The target is an archaeal SCP2 domain-containing protein: MIMEDEAERLLMVAVEKFHARVEEDKKLKEAVEGMNKEIRIQFRDDGSWGLTLSCGRLSPPRRAEDEGDITVITDTETLKGILDEELNPIVAYVRGRIKVRGKVEDLLALKALLK

The starting binder is a nanobody, numbered sequentially along its chain: QVQLQESGGGLVAAGGSLRLSCAASGNNFRSGRAGWYRQAPGKERELVASIGRIFSTKYADSVKGRFTISRDNAKNTVYLAMASLKPEDTAVYYCAAYFRRGWSALSEYYDFELYWGQGTQVTVSS

Modelled complex:
Amino acid sequence: MIMEDEAERLLMVAVEKFHARVEEDKKLKEAVEGMNKEIRIQFRDDGSWGLTLSCGRLSPPRRAEDEGDITVITDTETLKGILDEELNPIVAYVRGRIKVRGKVEDLLALKALLK
Amino acid sequence: QVQLQESGGGLVAAGGSLRLSCAASGNNFRSGRAGWYRQAPGKERELVASIGRIFSTKYADSVKGRFTISRDNAKNTVYLAMASLKPEDTAVYYCAAYFRRGWSALSEYYDFELYWGQGTQVTVSS
Repeated sequence: MIMEDEAERLLMVAVEKFHARVEEDKKLKEAVEGMNKEIRIQFRDDGSWGLTLSCGRLSPPRRAEDEGDITVITDTETLKGILDEELNPIVAYVRGRIKVRGKVEDLLALKALLK
Repeated sequence: QVQLQESGGGLVAAGGSLRLSCAASGNNFRSGRAGWYRQAPGKERELVASIGRIFSTKYADSVKGRFTISRDNAKNTVYLAMASLKPEDTAVYYCAAYFRRGWSALSEYYDFELYWGQGTQVTVSS
């Protein structure tokens, strides 16, 4: 069982990493600038969280139980491994450790994050 | 080429404290897990503590609560604060850094190569 503040900490790191990537990657910045989407992160070993993507920025994480526009399903160990740059997100996705739901156009706009 | 330089070792009385530092220089050091290993005479080199890019830590059971690993990514430096030292902590302490070699579809994890410093002696007297 992962404590609630660990999941929140991991999401805060992910938000900071996203903002840093947007500032350094013009193509990613252009792809996300016009998006206004509710993102849900469902942890198999914790609960569900929400982030708002608006004007090229992510909100701080909050608990959320609704569907949102884009849903990422994973566990805290997987996210930790990805953020540490130890776990390959492409292979993790192919092997089912990460599932993503949403409109194809939205998912394609965000694929640059898998670089 | 990565160069790892340890400092902070020495002789200390049991119950005392030391702080080890490991400065990294060279191309490509800015990422990856880093840590401290130790090797006592006649024993295998063992993990003491490691810290990931986002500060996730792992500790050997024998040092939990007494040792603290930290890092300053801007300075490319990893620290090991050692408190409540015991004679059994006597060893050569090696800084280690993990560098990503590549990946394959056979593993979810990237392949890493481990690089070592020259070591610094820690001697704890009774």

All structures and binding outcomes here are computed predictions, not measurements.

## Variant 1: Arg53Ile + Tyr110His

In the binder's CDR2, Arg53 contacts target Asp84 and forms a salt bridge with Glu85. Tyr110, in CDR3, lies along the target's Glu85–Asn88 loop. Replacing both is predicted to be harmful, and no reliable binding mode emerges. Losing a complementary charge or shrinking the ring could each be responsible.

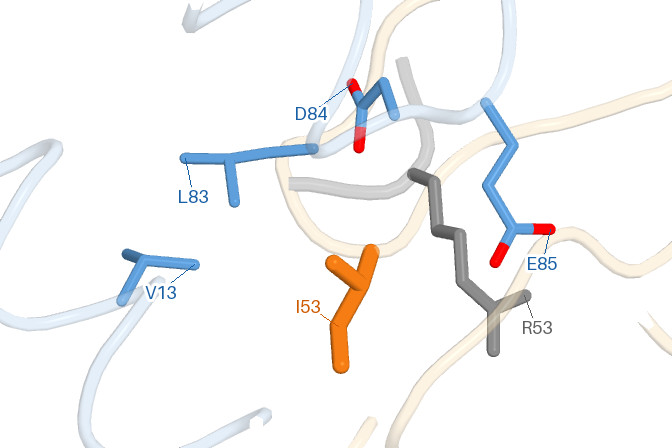
Arg53Ile near target Val13, Leu83, Asp84 and Glu85, with the old side chain gray, the new one orange and target residues blue. Dashes in these pictures mark polar contacts in a single prediction; the text counts only contacts that most of the models share.

## Variant 2: Leu106Asp

Leu106 in CDR3 hydrogen-bonds to target Arg95 through its backbone. The variant scores above the start and becomes the working design. Asp106 keeps that bond, and its charge may suit the nearby arginine, though no salt bridge appears. Elsewhere, binder Phe55 gains contact with target Lys80 and Leu83, while some bonds to Asp84 lapse.

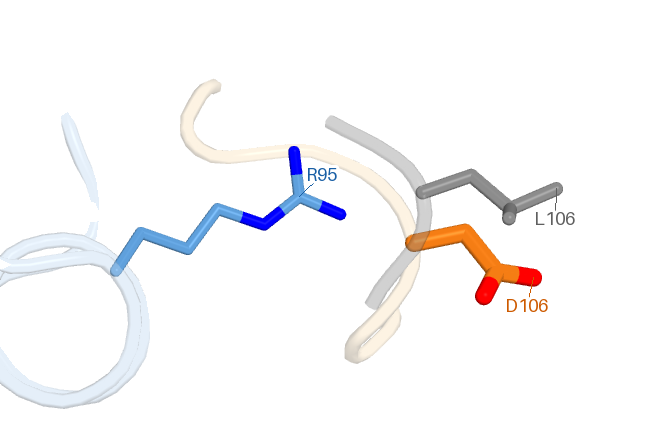
Leu106Asp beside target Arg95.

## Variant 3: Arg53Pro + Phe55Tyr

Binder Arg53 pairs with target Glu85 but also sits near the like-charged Lys17. Phe55 rests against target Arg9, Leu10, Val13, Lys80, Leu83 and Asp84. The calculation strongly disfavors this variant and cannot place it confidently. Proline removes a charge and constrains the backbone, while tyrosine brings a hydroxyl to a partly nonpolar patch; either could be costly.

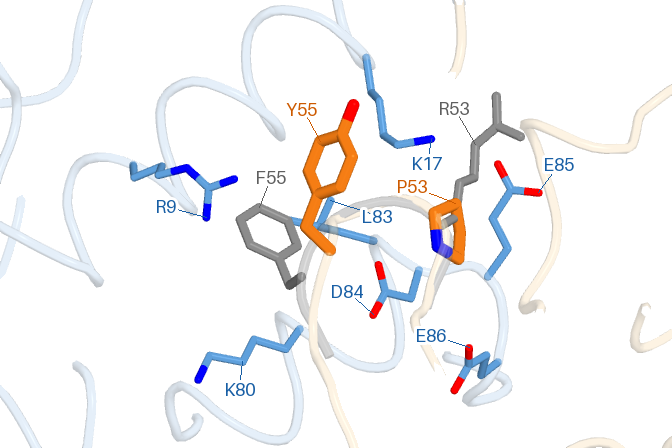
Arg53Pro + Phe55Tyr laid onto the earlier pose, near target Arg9, Lys17, Lys80 and Leu83–Glu86.

## Variant 4: Gly52His + Phe112Lys

Gly52 in CDR2 only grazes target Asp84 and Glu86, and Phe112 in CDR3 leans on Glu86. Binding is predicted to diminish sharply, with no dependable pose. Histidine may not fit where glycine sat, or lysine may be a poor substitute for the ring's flat surface.

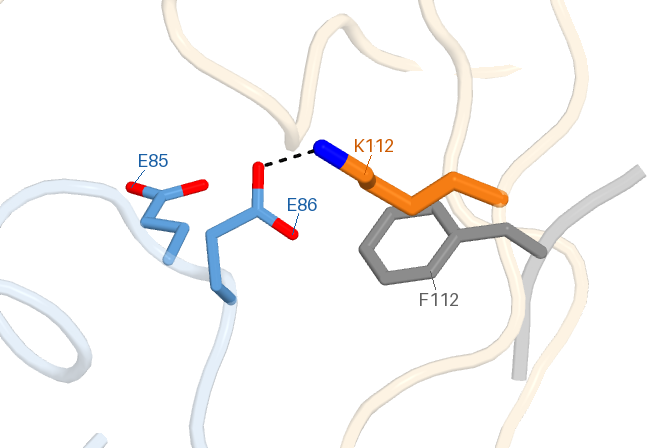
Phe112Lys beside target Glu85 and Glu86.

## Variant 5: Phe55Val + Ala105Leu

Binder Phe55 covers the target patch around Leu10, Val13 and Leu83, and Ala105 makes a backbone hydrogen bond to target Arg95. The pair is predicted to boost binding and joins the working design. Val55 still covers the patch, with backbone bonds to target Arg9 and Asp84, and Leu105 keeps the Arg95 bond. Binder Arg53 and Ser56 regain hydrogen bonds to Asp84, so the smaller valine may let CDR2 seat better, though its effect is not isolated.

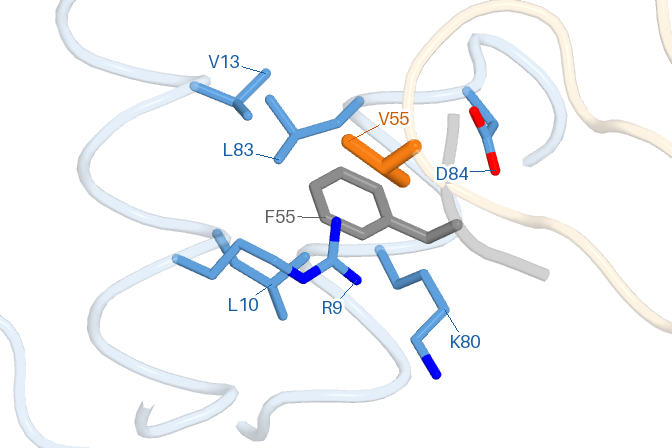
Phe55Val among target Arg9, Leu10, Val13, Lys80, Leu83 and Asp84.

## Variant 6: Glu108Gly + Tyr109Arg

Binder Glu108 forms a salt bridge with target Arg97, bonds backbone to backbone with Asn88, and touches Leu87 and Val91. Tyr109 rests on Leu87. This variant scores below the working design. Both new residues merely brush the target, and binder Trp103 and Leu105 lose contacts too, suggesting that CDR3 loosens without these anchors.

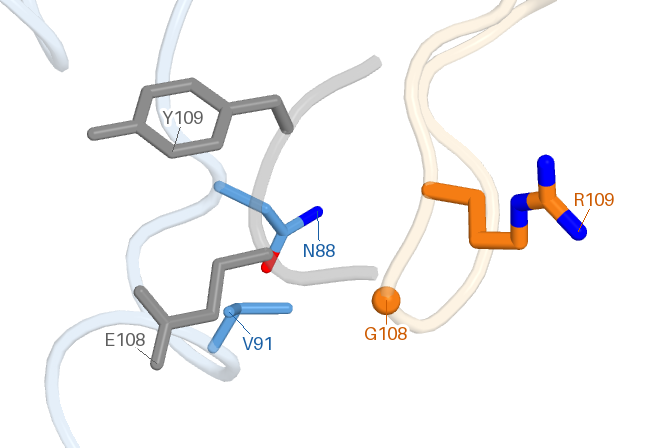
Glu108Gly + Tyr109Arg near target Asn88 and Val91, with the old binder laid onto the new pose.

## Variant 7: Val55Tyr + Tyr109Met

Binder Val55 sits against target Leu10, Val13, Lys80 and Leu83, and Tyr109 against Leu87. The combination is predicted to be very harmful. Met109 still reaches Leu87 and adds Glu86, but Tyr55 holds no stable contact, and binder Ser56 loses its backbone bond to target Asp84. That points to a poor fit of tyrosine at 55.

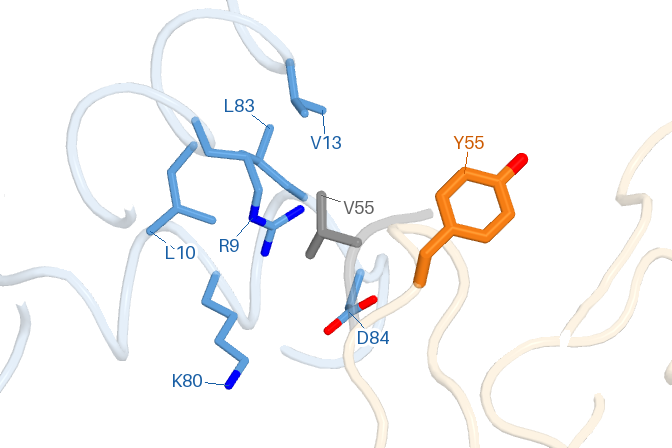
Val55Tyr near target Arg9, Leu10, Val13, Lys80, Leu83 and Asp84.

## Variant 8: Val55Glu + Tyr109Ile + Tyr110Lys

Binder Val55 occupies the patch by target Leu83, while Tyr109 and Tyr110 cover the Glu85–Asn88 loop. The variant scores far below the working design. The pose shifts, Glu55 only skims target Asp84, and neither Ile109 nor Lys110 stays in contact. An acid beside Asp84 and the loss of both rings probably weaken both halves of the interface.

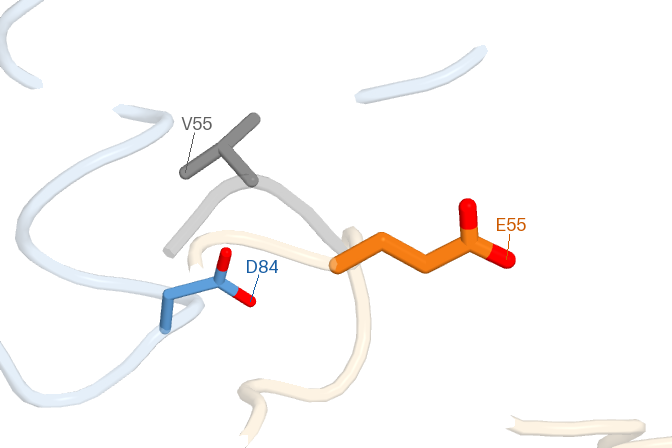
Val55Glu near target Asp84, with the old binder laid onto the new pose.

## Variant 9: Arg53Asn + Asp106Trp

Binder Arg53 makes its salt bridge to target Glu85, and the Asp106 backbone bonds to target Arg95. These replacements are heavily disfavored by the calculation. Both residues keep their backbone bonds, but Asn53 offers Glu85 only a neutral hydrogen bond, and Trp106 gains nothing. Weaker charge complementarity at both sites is a plausible cause.

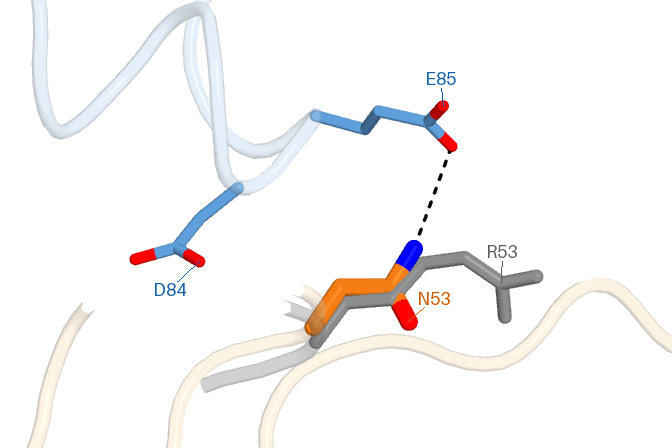
Arg53Asn beside target Asp84 and Glu85.

## Variant 10: Val55Tyr + Tyr109Phe + Tyr110Asp

Binder Val55 touches target Leu10, Val13 and Leu83, Tyr109 touches Leu87, and Tyr110 spans Glu85–Asn88. A large drop in binding is predicted, and the pose becomes uncertain. Tyrosine at 55 is again suspect, and Asp110 would face the target's acidic Glu85 and Glu86. The milder Phe109 cannot be judged separately.

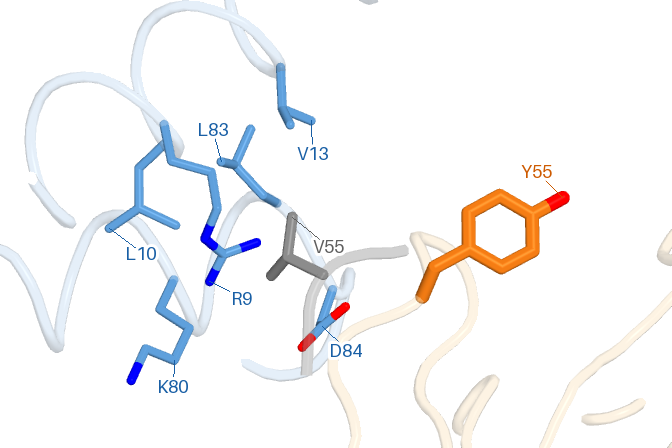
Val55Tyr laid onto the earlier pose, near target Arg9, Leu10, Val13, Lys80, Leu83 and Asp84.

## Variant 11: Ser56Val + Asp106Glu + Ser107Ala

Binder Ser56 hydrogen-bonds to target Asp84 through both backbone and hydroxyl. Asp106 bonds to target Arg95, and Ser107 lightly touches Val91 and Arg95. The calculation disfavors the set. Contacts at 106 and 107 are unchanged, whereas Val56 reaches target Lys80 but has no hydroxyl for Asp84, and binder Val55 slips off Val13 and Lys80. The missing hydroxyl is the likeliest cost.

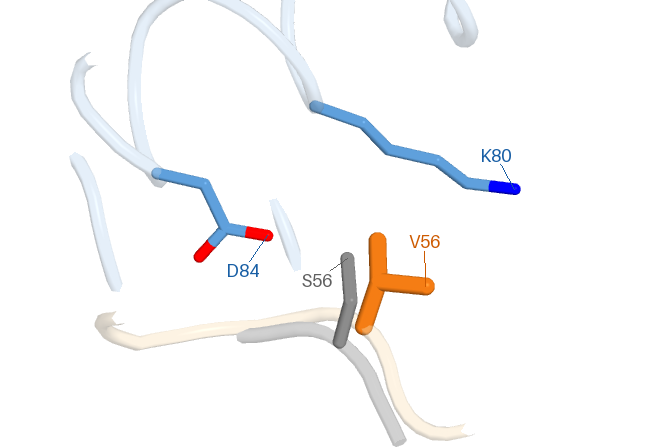
Ser56Val beside target Lys80 and Asp84.

## Variant 12: Glu108Arg + Tyr110Trp

Binder Glu108 pairs with target Arg97, and Tyr110 lines the Glu85–Asn88 loop, bonding backbone to backbone with Glu86. The change is predicted to diminish binding. Trp110 covers the same loop without that bond, while Arg108 is left with only glancing contacts. Repulsion from target Arg95 and Arg97 may push this part of CDR3 away.

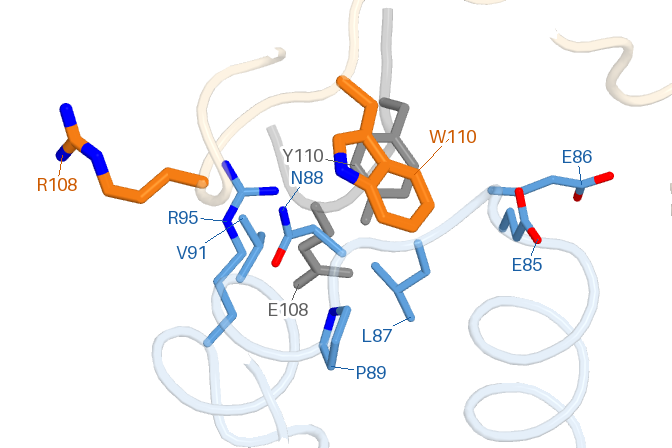
Glu108Arg + Tyr110Trp near target Glu85–Pro89, Val91 and Arg95.

## Variant 13: Arg33Lys + Leu105Phe + Tyr109Asp

Arg33 in CDR1 forms salt bridges with target Asp84 and Glu86. Binder Leu105 bonds to target Arg95, and Tyr109 lies on Leu87. This variant falls far below the working design, with no trustworthy placement. Lysine may span two carboxylates less well than arginine, and aspartate is a poor partner for leucine, but the effects cannot be separated.

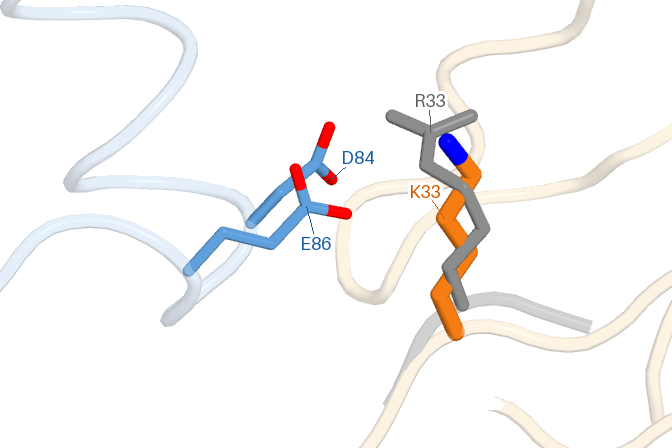
Arg33Lys laid onto the earlier pose, beside target Asp84 and Glu86.

## Variant 14: Ala34Met + Ile54Leu + Ser56Thr

Binder Ala34 has no lasting target contact, Ile54 touches target Leu83, and both Ile54 and Ser56 hydrogen-bond to Asp84. The set is predicted to be helpful and becomes the working design. Leu54 extends to target Val13 and Lys17, and Thr56 keeps the Asp84 bonds while adding contact with Lys80. Fuller CDR2 packing probably contributes. Met34 stays off the target, so contacts do not explain any part it plays.

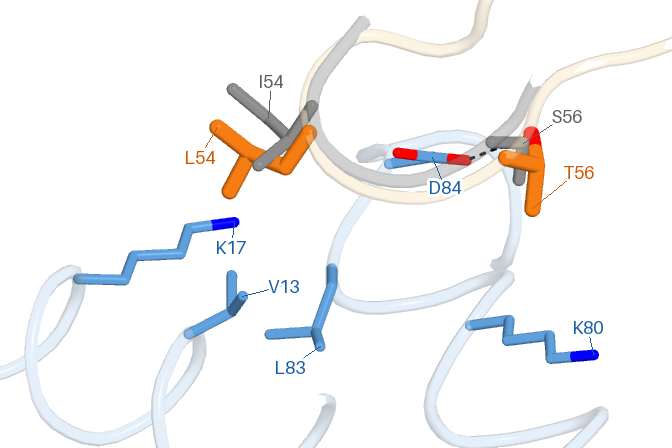
Ile54Leu + Ser56Thr among target Val13, Lys17, Lys80, Leu83 and Asp84.

## Variant 15: Leu105Pro

Binder Leu105 engages target Arg95 through its backbone. Proline here is predicted to be harmless, scoring about level, and the working design keeps leucine. The hydrogen bond survives, presumably through the carbonyl, which suggests that the leucine side chain contributes little.

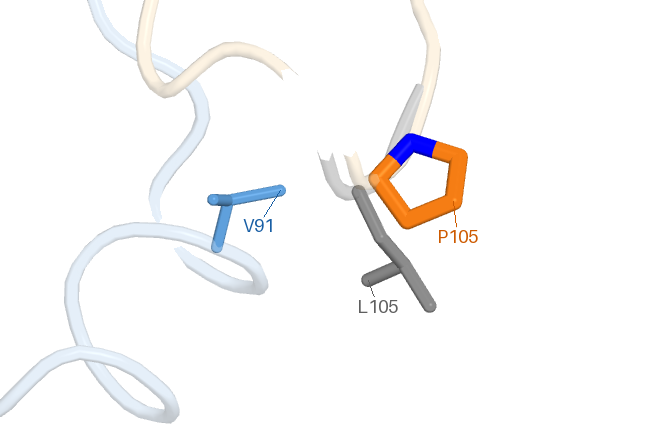
Leu105Pro near target Val91.

## Variant 16: Leu54Val + Glu108Gly

Binder Leu54 touches target Val13, Lys17 and Leu83, while Glu108 contacts Val91 and Arg95 and pairs with Arg97. Shortening both is strongly disfavored by the calculation. Their backbone bonds persist, but Val54 packs only on Leu83, and Gly108 loses both packing and salt bridge. Backbone bonds alone seem insufficient here.

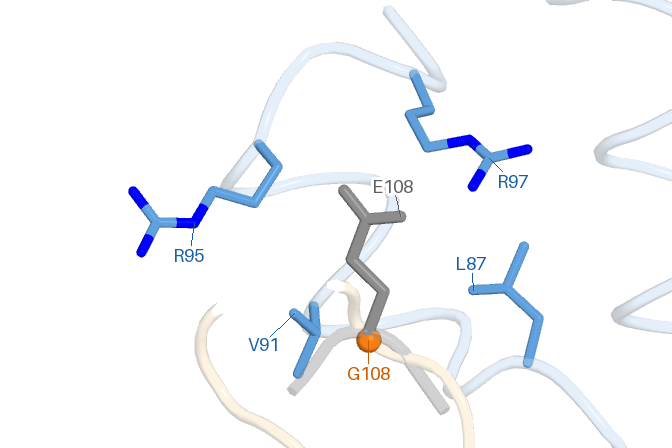
Glu108Gly near target Leu87, Val91, Arg95 and Arg97.

## Variant 17: Leu54Ile + Phe112Gly

Binder Leu54 reaches target Val13 and Lys17 as well as Leu83, and Phe112 rests on Glu86. The variant scores below the working design. Ile54 loses Val13 and Lys17, as valine did, and Gly112 leaves the interface. Leucine's branching farther from the backbone may give it better reach, though losing the ring could matter as much.

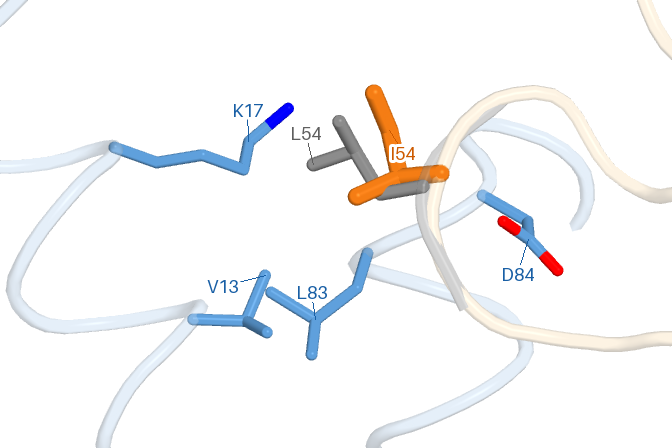
Leu54Ile near target Val13, Lys17, Leu83 and Asp84.

## What the predictions favor

The best design is variant 14, which carries Ala34Met + Ile54Leu + Phe55Val + Ser56Thr + Ala105Leu + Leu106Asp. It scores far above the start, with a confidently predicted interface.

Its sequence is: QVQLQESGGGLVAAGGSLRLSCAASGNNFRSGRMGWYRQAPGKERELVASIGRLVTTKYADSVKGRFTISRDNAKNTVYLAMASLKPEDTAVYYCAAYFRRGWSLDSEYYDFELYWGQGTQVTVSS

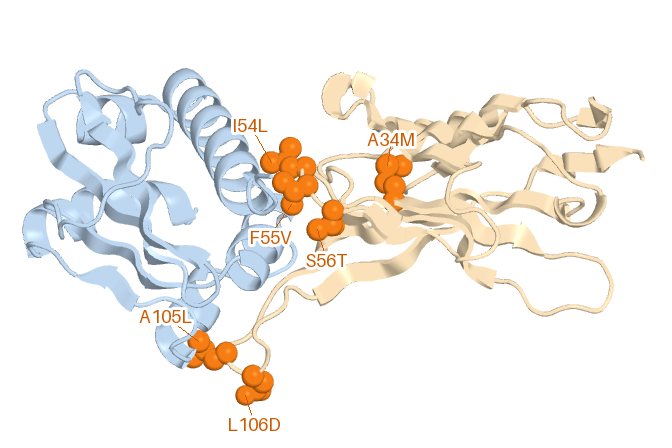
The final complex, with the target pale blue, the binder pale orange and side chains that differ from the start as orange spheres.

Most replacements came in groups, so single-position preferences are largely inferred. The predictions favor meeting the target's acidic Asp84–Glu86 stretch with binder arginines at 30, 33 and 53. Asp84 also takes backbone bonds from binder residues 53–56 and a hydroxyl from 56, where threonine serves well. The neighboring target patch of Leu10, Val13 and Leu83 suits aliphatic side chains, with leucine at 54 and valine at 55.

In CDR3, the calculation favors keeping aromatic rings at 109, 110 and 112 over the target's Glu85–Asn88 loop, with Trp103 against Val91. Toward target Arg95 and Arg97 it prefers acids: Glu108 for its salt bridge, and Asp106, the one gain traced to a single replacement. Position 105 works through its backbone and accepts leucine or proline.

The changes to avoid are those seen only in disfavored variants: tyrosine or glutamate at 55, loss of the charge at 53 or the hydroxyl at 56, glycine or arginine at 108, and charged residues in place of the rings at 109, 110 and 112.